Fitting an Antibody to a Charged, Proline-Rich Site

How does a binder grip a surface where charged side chains alternate with prolines and glycines? Charges and exposed backbone need polar partners to replace the water they lose, while proline rings suit nonpolar contact. Such is this site on a nuclear transport factor 2 family protein from Alphaproteobacteria.

Target: MPDAAEPDYDHLLRANLERVFNQRDGDARAAALAELYVDAPVMYEPDAIVEGRAAISAVAGALLERFGPDFVFTPDGPAVGHHGLGTLHWHAGPKDGPIAVTGADVAQITDGRIARLWVLLNPPAG

Starting antibody Fv: VH: QITLKESGPTLVKPTQTLTLTCTVSGFSLTKVGVNWIRQPPGKALEWLGVIYVDGDTRYNAAFMSRLTITKDNSKNQVVLTMNNMDPVDTATYYCARRDQGLVAYVFAYWGQGTLVTVSS VL: DIQMTQSPSSLSASVGDRVTITCKASQDIYNILAWYQQKPGKAPKLLIYDASSRYTGVPDRFSGSGYGTDFTFTISSLQPEDIATYFCQQFSINNITFGQGTKLEIK

In silico complex, binder last:
Amino acid sequence: MPDAAEPDYDHLLRANLERVFNQRDGDARAAALAELYVDAPVMYEPDAIVEGRAAISAVAGALLERFGPDFVFTPDGPAVGHHGLGTLHWHAGPKDGPIAVTGADVAQITDGRIARLWVLLNPPAG
Amino acid sequence: QITLKESGPTLVKPTQTLTLTCTVSGFSLTKVGVNWIRQPPGKALEWLGVIYVDGDTRYNAAFMSRLTITKDNSKNQVVLTMNNMDPVDTATYYCARRDQGLVAYVFAYWGQGTLVTVSS
Amino acid sequence: DIQMTQSPSSLSASVGDRVTITCKASQDIYNILAWYQQKPGKAPKLLIYDASSRYTGVPDRFSGSGYGTDFTFTISSLQPEDIATYFCQQFSINNITFGQGTKLEIK
């Protein structure tokens, strides 16, 4: 029954949004990365390749600082996945304001942890 | 019409606790948060803090040890409590909110303000 | 915290003059800057957000520009009703901070 070892894609990808990308406390974010990611992960953004847990943590922190204290990523339904590939759609913006951006995380999972993460952004709405 | 109005005492003695109420109209506290901002006479505005729609608060680090913001959604009221008042806390106190149509965190709607004087 | 430094602290100009006020951030704030007008005895009014976007109902003579750390607010032709103090504002993960203000008077 090796197939019963499929990761819980929804738990893992939601936890990544909430505990890494919505986490403003650098120590808590680093701890979450150590739990959710492999030792040497890679994150692919439209304009950059980000290598390693510490670099991913720094990028997440800088995004939150740039977009202000009330900016939040919110999942758009459950994450789905199979065969080690999972995806989660999300939207982001100020808590009490408009949706600023929408997108999806696509994750390659190895041994129950995120090994590679693609951050895909939808075009701006008009 | 969106309105905010501050009310409370205008004179407070040093060491006492200040309690101010912001009464809102024309919008719901379940839809947008409310901020408190003060202005000492002749000086810059100082942001004090915010209470968001979900009840989360964020405070200016300089004041957070003596500052509490609470709200009652059904009464359309947001309450500022500030402990251990000092003469340097003399200021006009405003409640304000953002424009919900903007991503920028900017204050489009302000109360008229209430002057609080702290003296013996 | 990010400090906002305005200059000048006060300014005297004639009706019809072009007025320029600057605001400098202690670190990169991109375009996340707003300008407010405050008339004596009144609450502030929002004029400009995102460094250069006029808020609804704000006259064309008010404009803003800048990116990064250096920002400029301009009144293209000063009117008598523009007597006020003008403030910049930024927000960040740590705090919302305002410039110390520029008091504008008519000669």
């Amino acid at each position: 029954m090796p197939d019963a070892a499929e990761p819980d894609y929804d738990h893992l990808l939601r936890a990544n949004l909430e505990r890494v990308f919505n986490q403003r406390d650098g120590d808590a974010r680093a701890a979450a990365l150590a739990e959710l990611y492999v030792d040497a992960p890679v994150m692919y953004e439209p304009d950059a390749i980000v290598e390693g847990r510490a670099a991913i943590s720094a990028v997440a922190g800088a995004l939150l600082e740039r977009f202000g204290p009330d900016f939040v990523f919110t999942p758009d339904g459950p994450a789905v996945g199979h065969h080690g590939l999972g995806t989660l759609h999300w939207h982001a913006g100020p808590k009490d304001g408009p949706i600023a951006v929408t997108g999806a995380d696509v994750a390659q999972i190895t041994d129950g942890r995120i090994a590679r993460l693609w951050v895909l952004l939808n075009p701006p709405a008009g | 019409q969106i309105t905010l109005k501050e009310s409370g005492p205008t004179l407070v003695k040093p060491t006492q606790t200040l309690t101010l109420t912001c009464t809102v109209s024309g919008f719901s506290l379940t839809k947008v948060g409310v901020n408190w901002i003060r202005q000492p006479p002749g000086k810059a505005l100082e942001w004090l803090g915010v209470i968001y729609v979900d009840g989360d608060t964020r405070y200016n680090a300089a004041f957070m040890s003596r500052l509490t913001i609470t709200k009652d959604n059904s009464k359309n009221q947001v309450v500022l409590t500030m402990n251990n008042m000092d003469p340097v806390d003399t200021a006009t106190y405003y409640c304000a909110r953002r424009d919900q149509g903007l991503v920028a965190y900017v204050f489009a709607y302000w109360g008229q303000g209430t002057l609080v004087t702290v003296s013996s | 915290d990010i400090q906002m430094t305005q200059s000048p602290s006060s300014l005297s100009a004639s009706v019809g003059d072009r007025v320029t006020i600057t605001c400098k951030a202690s670190q990169d704030i991109y375009n996340i800057l707003a300008w407010y007008q405050q008339k004596p005895g009144k609450a502030p009014k929002l004029l400009i957000y995102d460094a250069s976007s006029r808020y609804t109902g704000v006259p064309d003579r008010f404009s803003g520009s800048g990116y990064g750390t250096d920002f400029t607010f301009t009144i293209s032709s000063l009117q008598p009703e523009d007597i006020a103090t003008y403030f910049c504002q930024q927000f960040s993960i740590n705090n919302i901070t305002f410039g110390q203000g520029t008091k504008l008077e008519i000669k």

Every structure and every effect on binding here comes from computation, with nothing measured. Numbering is sequential along each chain. Each candidate is compared with the parent sequence, the best so far, and its changes carry forward only if it ranks higher.

Heavy-chain Gly33 makes a backbone hydrogen bond to target Asp96, and light-chain Tyr30 rests against target Arg66. Heavy-chain G33H/light-chain Y30E: gain, loss, or wash?

Result: A predicted loss, with no reliable placement of the antibody. Histidine may crowd the loop, or glutamate may poorly replace the aromatic ring.

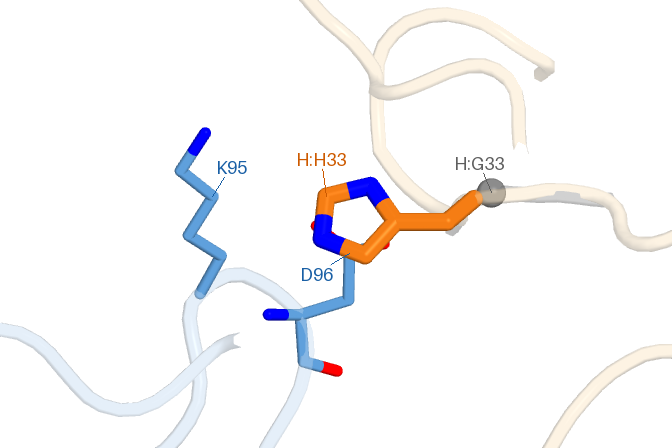
Heavy-chain G33H is overlaid on the parent pose near target Lys95 and Asp96, with the old residue gray, the new orange and the target blue. These views use one predicted model apiece and draw its polar contacts as dashes; only those that persist from model to model count as bonds in the text.

Heavy-chain Val103 contacts target Pro94 and Ala100, while light-chain Ser92 grazes target Glu65, Gly68 and Pro69. Suppose we introduce heavy-chain V103W/light-chain S92R. What happens?

Result: Binding is expected to weaken, and the complex becomes uncertain. Either larger side chain could be too bulky.

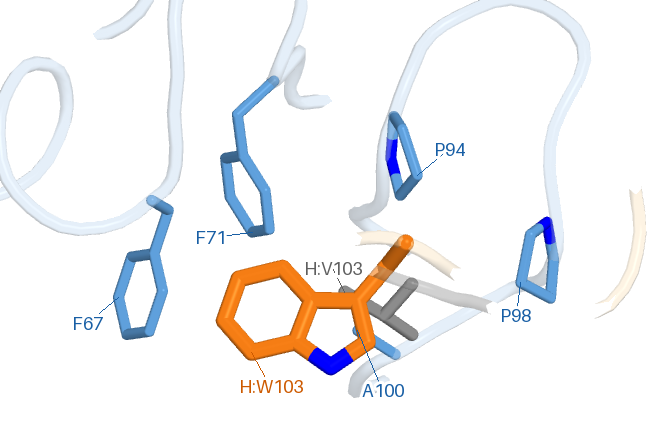
Heavy-chain V103W is shown with target Phe67, Phe71, Pro94, Pro98 and Ala100.

Light-chain Ile93 lies against target Arg24, Leu64 and Glu65. Would changing it along with that same valine, as heavy-chain V103P/light-chain I93S, alter binding?

Result: Yes, predicted binding is weaker, with no dependable pose. Proline may distort CDR-H3, or serine may give up useful nonpolar contact.

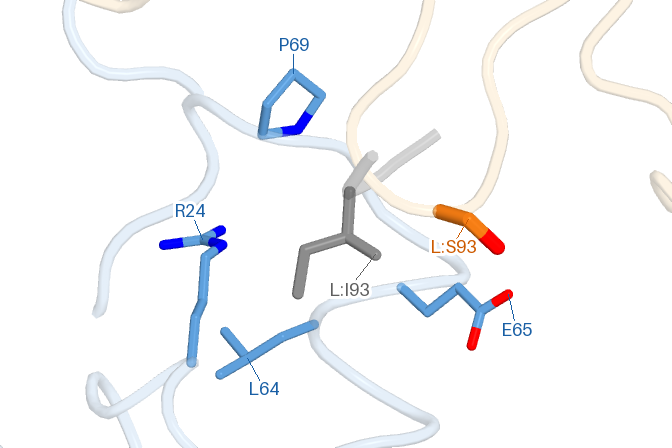
Light-chain I93S is overlaid on the parent pose beside target Arg24, Leu64 and Glu65.

Heavy-chain Tyr105 meets target Asp70, and light-chain Phe91 covers target Gly68 and Pro69. Is heavy-chain Y105Q/light-chain F91G an improvement or a liability?

Result: A predicted improvement, and this becomes the parent sequence. The glutamine touches target Pro69 and Asp70, the glycine makes no lasting contact, and heavy-chain Arg98 reaches target Gly97. Removing bulk may let the loops settle, though this pair alone credits neither change.

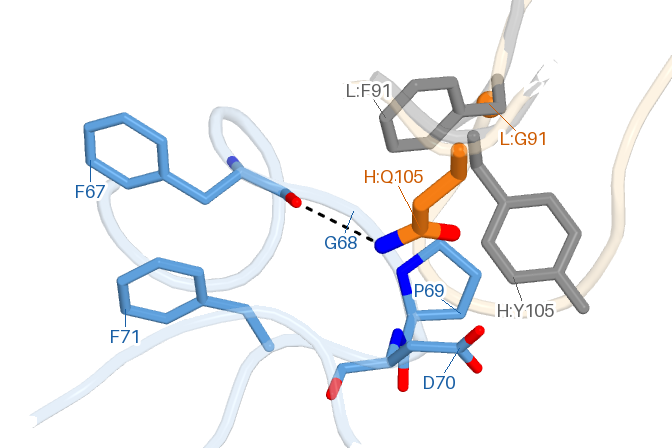
Heavy-chain Y105Q/light-chain F91G appears with target Phe67 through Phe71.

Heavy-chain Arg58 now touches target Pro69 and forms a salt bridge with Asp70, while light-chain Ser92 skims target Gly68 and Pro69. What happens with heavy-chain R58E/light-chain S92N?

Result: Computed binding gets far weaker, and the pose is unresolved. Glutamate near target Asp70 may be repelled, although the asparagine could contribute.

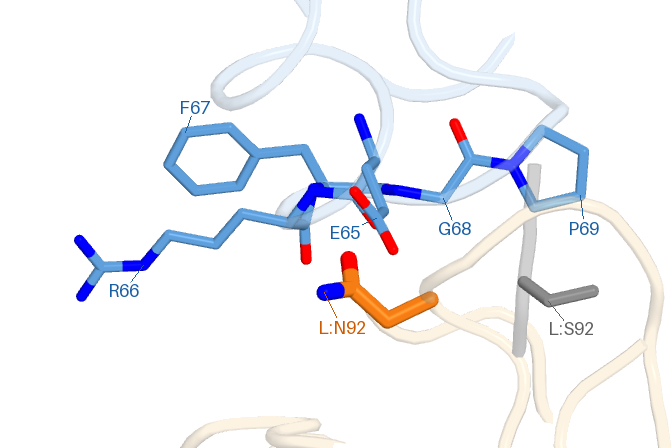
Light-chain S92N is overlaid on the parent pose along target Glu65 through Pro69.

Heavy-chain Arg98 lies against target Pro94 and Gly97. Changing it and that same serine gives heavy-chain R98G/light-chain S92L: gain, loss, or wash?

Result: A large predicted loss, without a trustworthy structure. Losing arginine's reach and charge near the target's aspartates is a plausible cause, as is crowding by leucine.

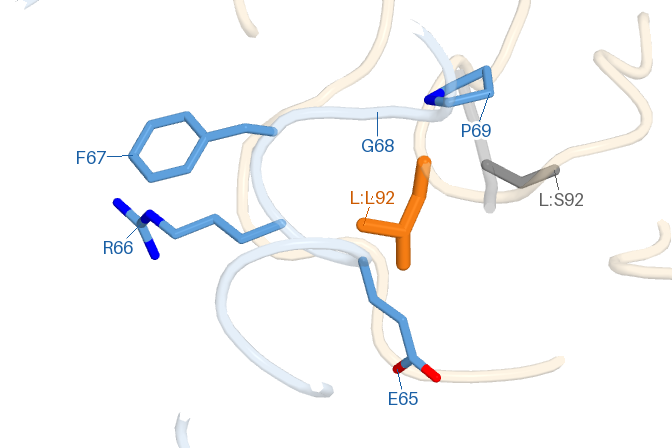
Light-chain S92L is shown with target Glu65 through Pro69.

Heavy-chain Leu102 brushes target Pro98, and heavy-chain Val103 still contacts target Pro94 and Ala100. Suppose we make heavy-chain L102V/V103L. What follows?

Result: Little predicted change, so the parent sequence stays. The new valine remains peripheral, the new leucine adds target Pro98, and heavy-chain Arg58 bonds to the backbone of target Pro69. Modest aliphatic swaps seem tolerated here.

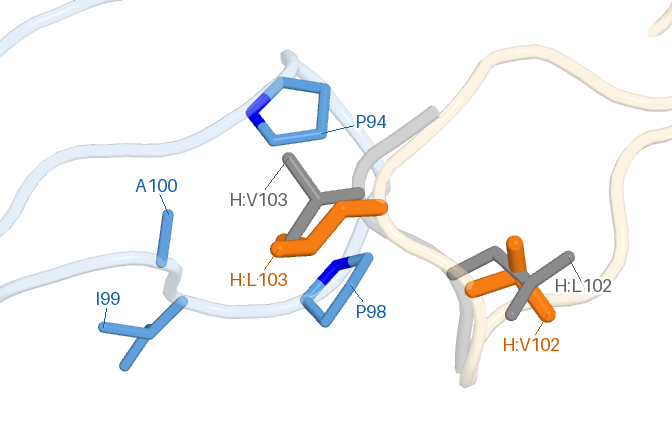
Heavy-chain L102V/V103L appears with target Pro94, Pro98, Ile99 and Ala100.

Heavy-chain Val53 touches target Asp96 and makes a backbone hydrogen bond to it, while light-chain Ile32 scarcely reaches target Arg66. Would heavy-chain V53S/light-chain I32N bind any differently?

Result: Yes, far more strongly in the prediction, and both changes carry forward. Serine keeps the backbone bond and adds a side-chain bond to target Asp96, while asparagine bonds to the backbone of target Arg66. Each gives a polar group a partner, which probably helps, but their shares are unknown.

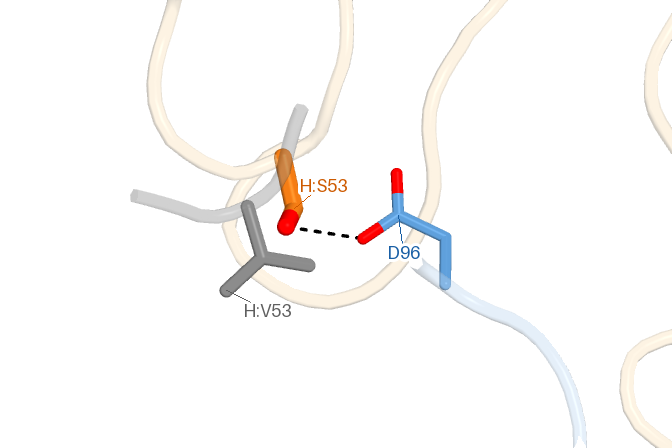
Heavy-chain V53S is shown beside target Asp96.

Heavy-chain Asp54 forms a salt bridge with target Lys95, and heavy-chain Leu102 grazes target Pro94 and Pro98. What happens if we take heavy-chain D54P/L102Q?

Result: Modelled binding falls sharply, leaving no clear pose. Proline removes a charge partner and may bend CDR-H2, though the glutamine's effect is not separated.

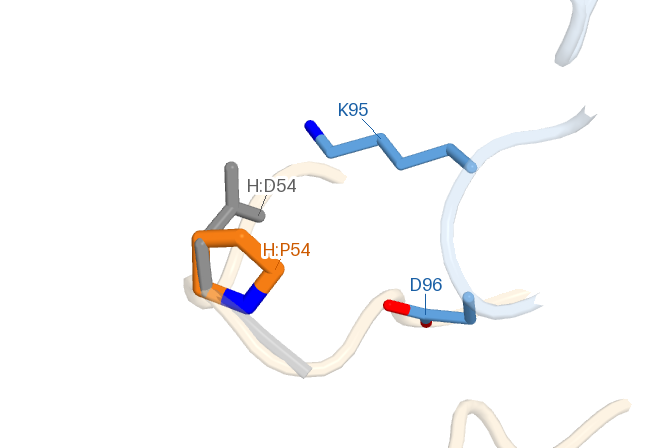
Heavy-chain D54P is overlaid on the parent pose near target Lys95 and Asp96.

Light-chain Asn94 only just reaches target Pro69. Light-chain N94S: gain, loss, or wash?

Result: A predicted gain, giving a new parent sequence. Serine touches that proline just as lightly, while light-chain Tyr30 gains contact with target Glu65. The local contacts do not explain the improvement.

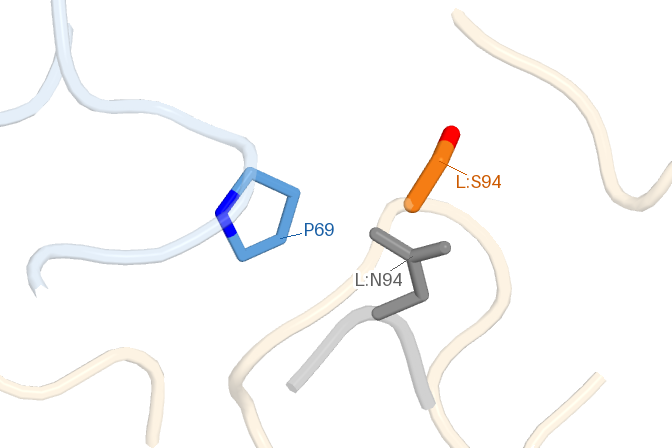
Light-chain N94S is shown beside target Pro69.

Heavy-chain Tyr52 hydrogen-bonds to target Asp70 and lies across Asp70, Lys95 and Asp96. Suppose we introduce heavy-chain Y52E. What would binding do?

Result: It is expected to weaken greatly, and no convincing complex emerges. The likely cause is trading a broad ring for a negative charge between two aspartates.

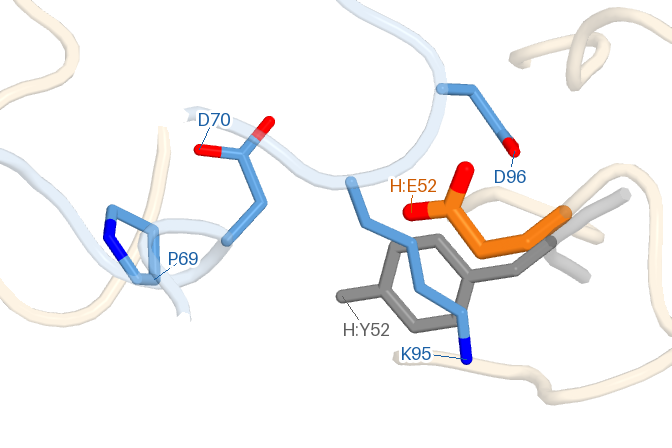
Heavy-chain Y52E appears with target Pro69, Asp70, Lys95 and Asp96.

Heavy-chain Ser53 hydrogen-bonds to target Asp96, and light-chain Ile96 brushes target Pro69. Would heavy-chain S53F/light-chain I96R make a difference?

Result: Yes, predicted binding is far weaker, and the antibody sits differently. Phenylalanine meets target His11, Leu12 and Leu36, while arginine finds no stable partner. The original arrangement may not accommodate one or both larger residues.

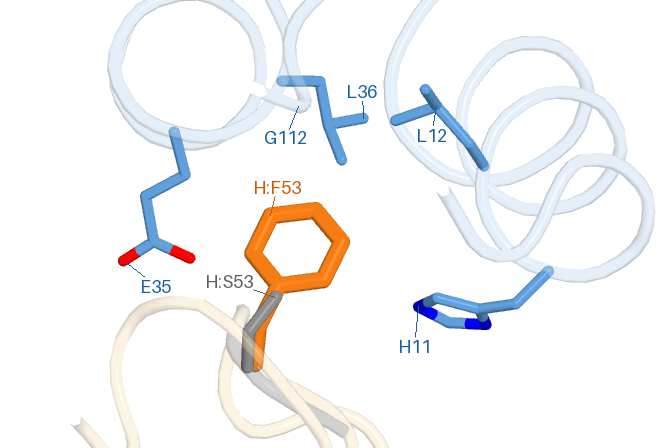
Heavy-chain S53F appears with target His11, Leu12 and Leu36, the parent antibody overlaid on the candidate's pose.

Heavy-chain Gly101 sits at the edge of target Pro98. Does heavy-chain G101V help, or is it a liability?

Result: Neither; it is about neutral in the prediction and is not kept. Valine makes the same glancing contact, suggesting spare room but little to grip.

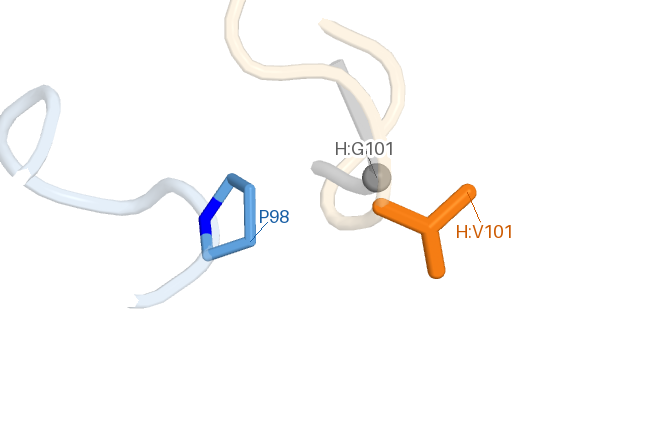
Heavy-chain G101V is shown beside target Pro98.

Heavy-chain Gln105 touches target Pro69 and now bonds to both backbone and side chain of Asp70, which heavy-chain Tyr52 also engages. What happens with heavy-chain Y52R/Q105R?

Result: Computed binding gets much weaker, with no reliable pose. Opposite charge alone seems insufficient, perhaps because arginine cannot reproduce the fit around target Asp70.

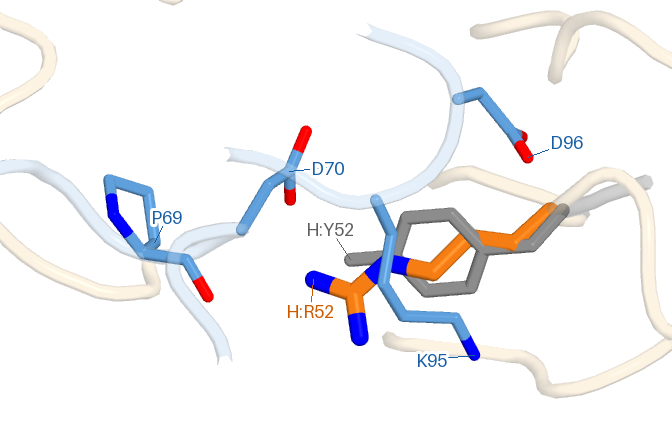
Heavy-chain Y52R is overlaid on the parent pose near target Asp70, Lys95 and Asp96.

Now consider that glutamine alone, with its hydrogen bonds to target Asp70. Heavy-chain Q105Y: gain, loss, or wash?

Result: A predicted gain, and it carries forward. Tyrosine covers target Pro69 and Asp70 without those bonds, and heavy-chain Gln100 gains a bond to the backbone of target Asp96. Heavy-chain Val32 and Arg98 lose contact with target Asp96 and Pro94 respectively, and heavy-chain Arg58 loses its salt bridge. Ring packing may outweigh these losses. This also suggests that light-chain F91G drove the earlier paired gain, although the background has since changed.

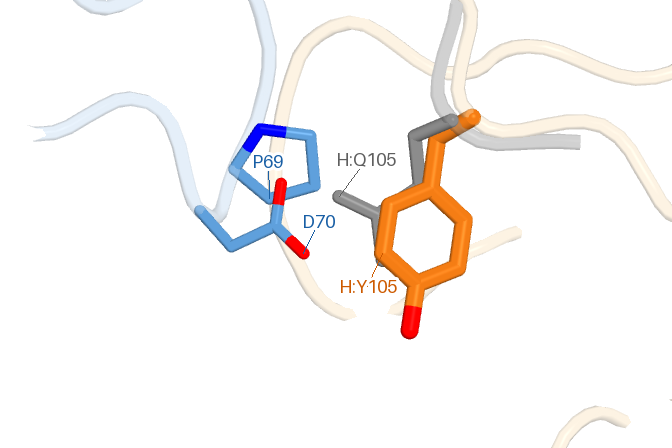
Heavy-chain Q105Y appears with target Pro69 and Asp70.

Heavy-chain Gly101 grazes target Pro98, and light-chain Gly91 skims target Gly68 and Pro69. Suppose we introduce heavy-chain G101W/light-chain G91K. What follows?

Result: Binding is predicted to weaken greatly. Tryptophan stays peripheral, while lysine touches target Gly68 and Pro69, bonds to the Phe67 backbone and forms a salt bridge with Asp70. Some heavy-chain packing is gained too, but heavy-chain Tyr52 and Gln100 lose their hydrogen bonds and Tyr105 leaves target Pro69. Lysine may displace better interactions, though tryptophan could share the blame.

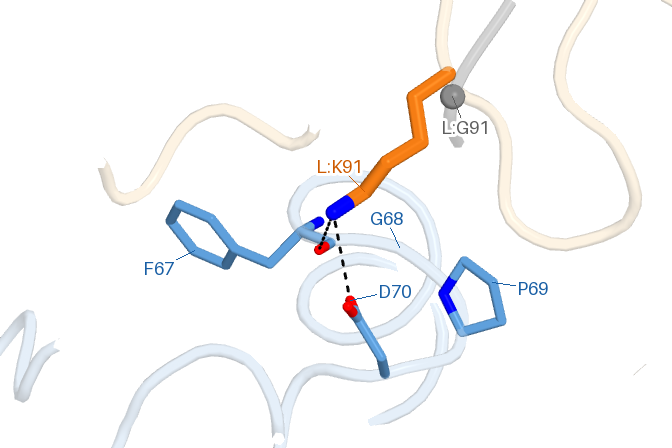
Light-chain G91K is shown with target Phe67 through Asp70.

The best candidate overall carries heavy-chain V53S and light-chain I32N/F91G/N94S. Its predicted binding is far better than that of the start, and its interface is modelled with confidence.

Final sequence: VH: QITLKESGPTLVKPTQTLTLTCTVSGFSLTKVGVNWIRQPPGKALEWLGVIYSDGDTRYNAAFMSRLTITKDNSKNQVVLTMNNMDPVDTATYYCARRDQGLVAYVFAYWGQGTLVTVSS VL: DIQMTQSPSSLSASVGDRVTITCKASQDIYNNLAWYQQKPGKAPKLLIYDASSRYTGVPDRFSGSGYGTDFTFTISSLQPEDIATYFCQQGSISNITFGQGTKLEIK

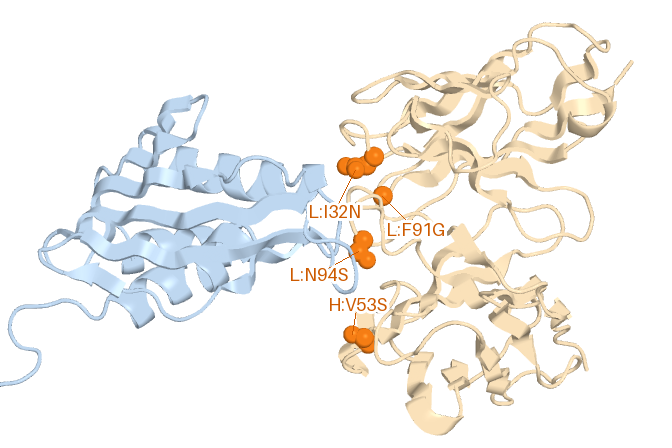
The final complex shows the target pale blue, the antibody pale orange and side chains differing from the start as orange spheres.

So what does this target want? Around target Lys95 and Asp96, the predictions favor precise polar partners: heavy-chain Asp54 and Asp56 for the lysine, and heavy-chain Gly33, Ser53 and Gln100 for hydrogen bonds to the aspartate. Around target Pro69 and Asp70, they favor tyrosines at heavy-chain 52 and 105, with heavy-chain Arg58 against the proline and Arg98 pairing with the charge. A modest aliphatic residue at heavy-chain 103 suits target Pro94.

At target Glu65 and Arg66, the favored design offers light-chain Asn32 and Ser92 to the backbone and light-chain Tyr30 and Ile93 for packing, with small residues at light-chain 91 and 94. The predictions disfavor charge at heavy-chain 52. Less certainly, because the changes come in pairs, they disfavor prolines in the contacting loops, loss of either interface arginine, and bulk at heavy-chain 33, 53 or 103 and light-chain 91 or 92.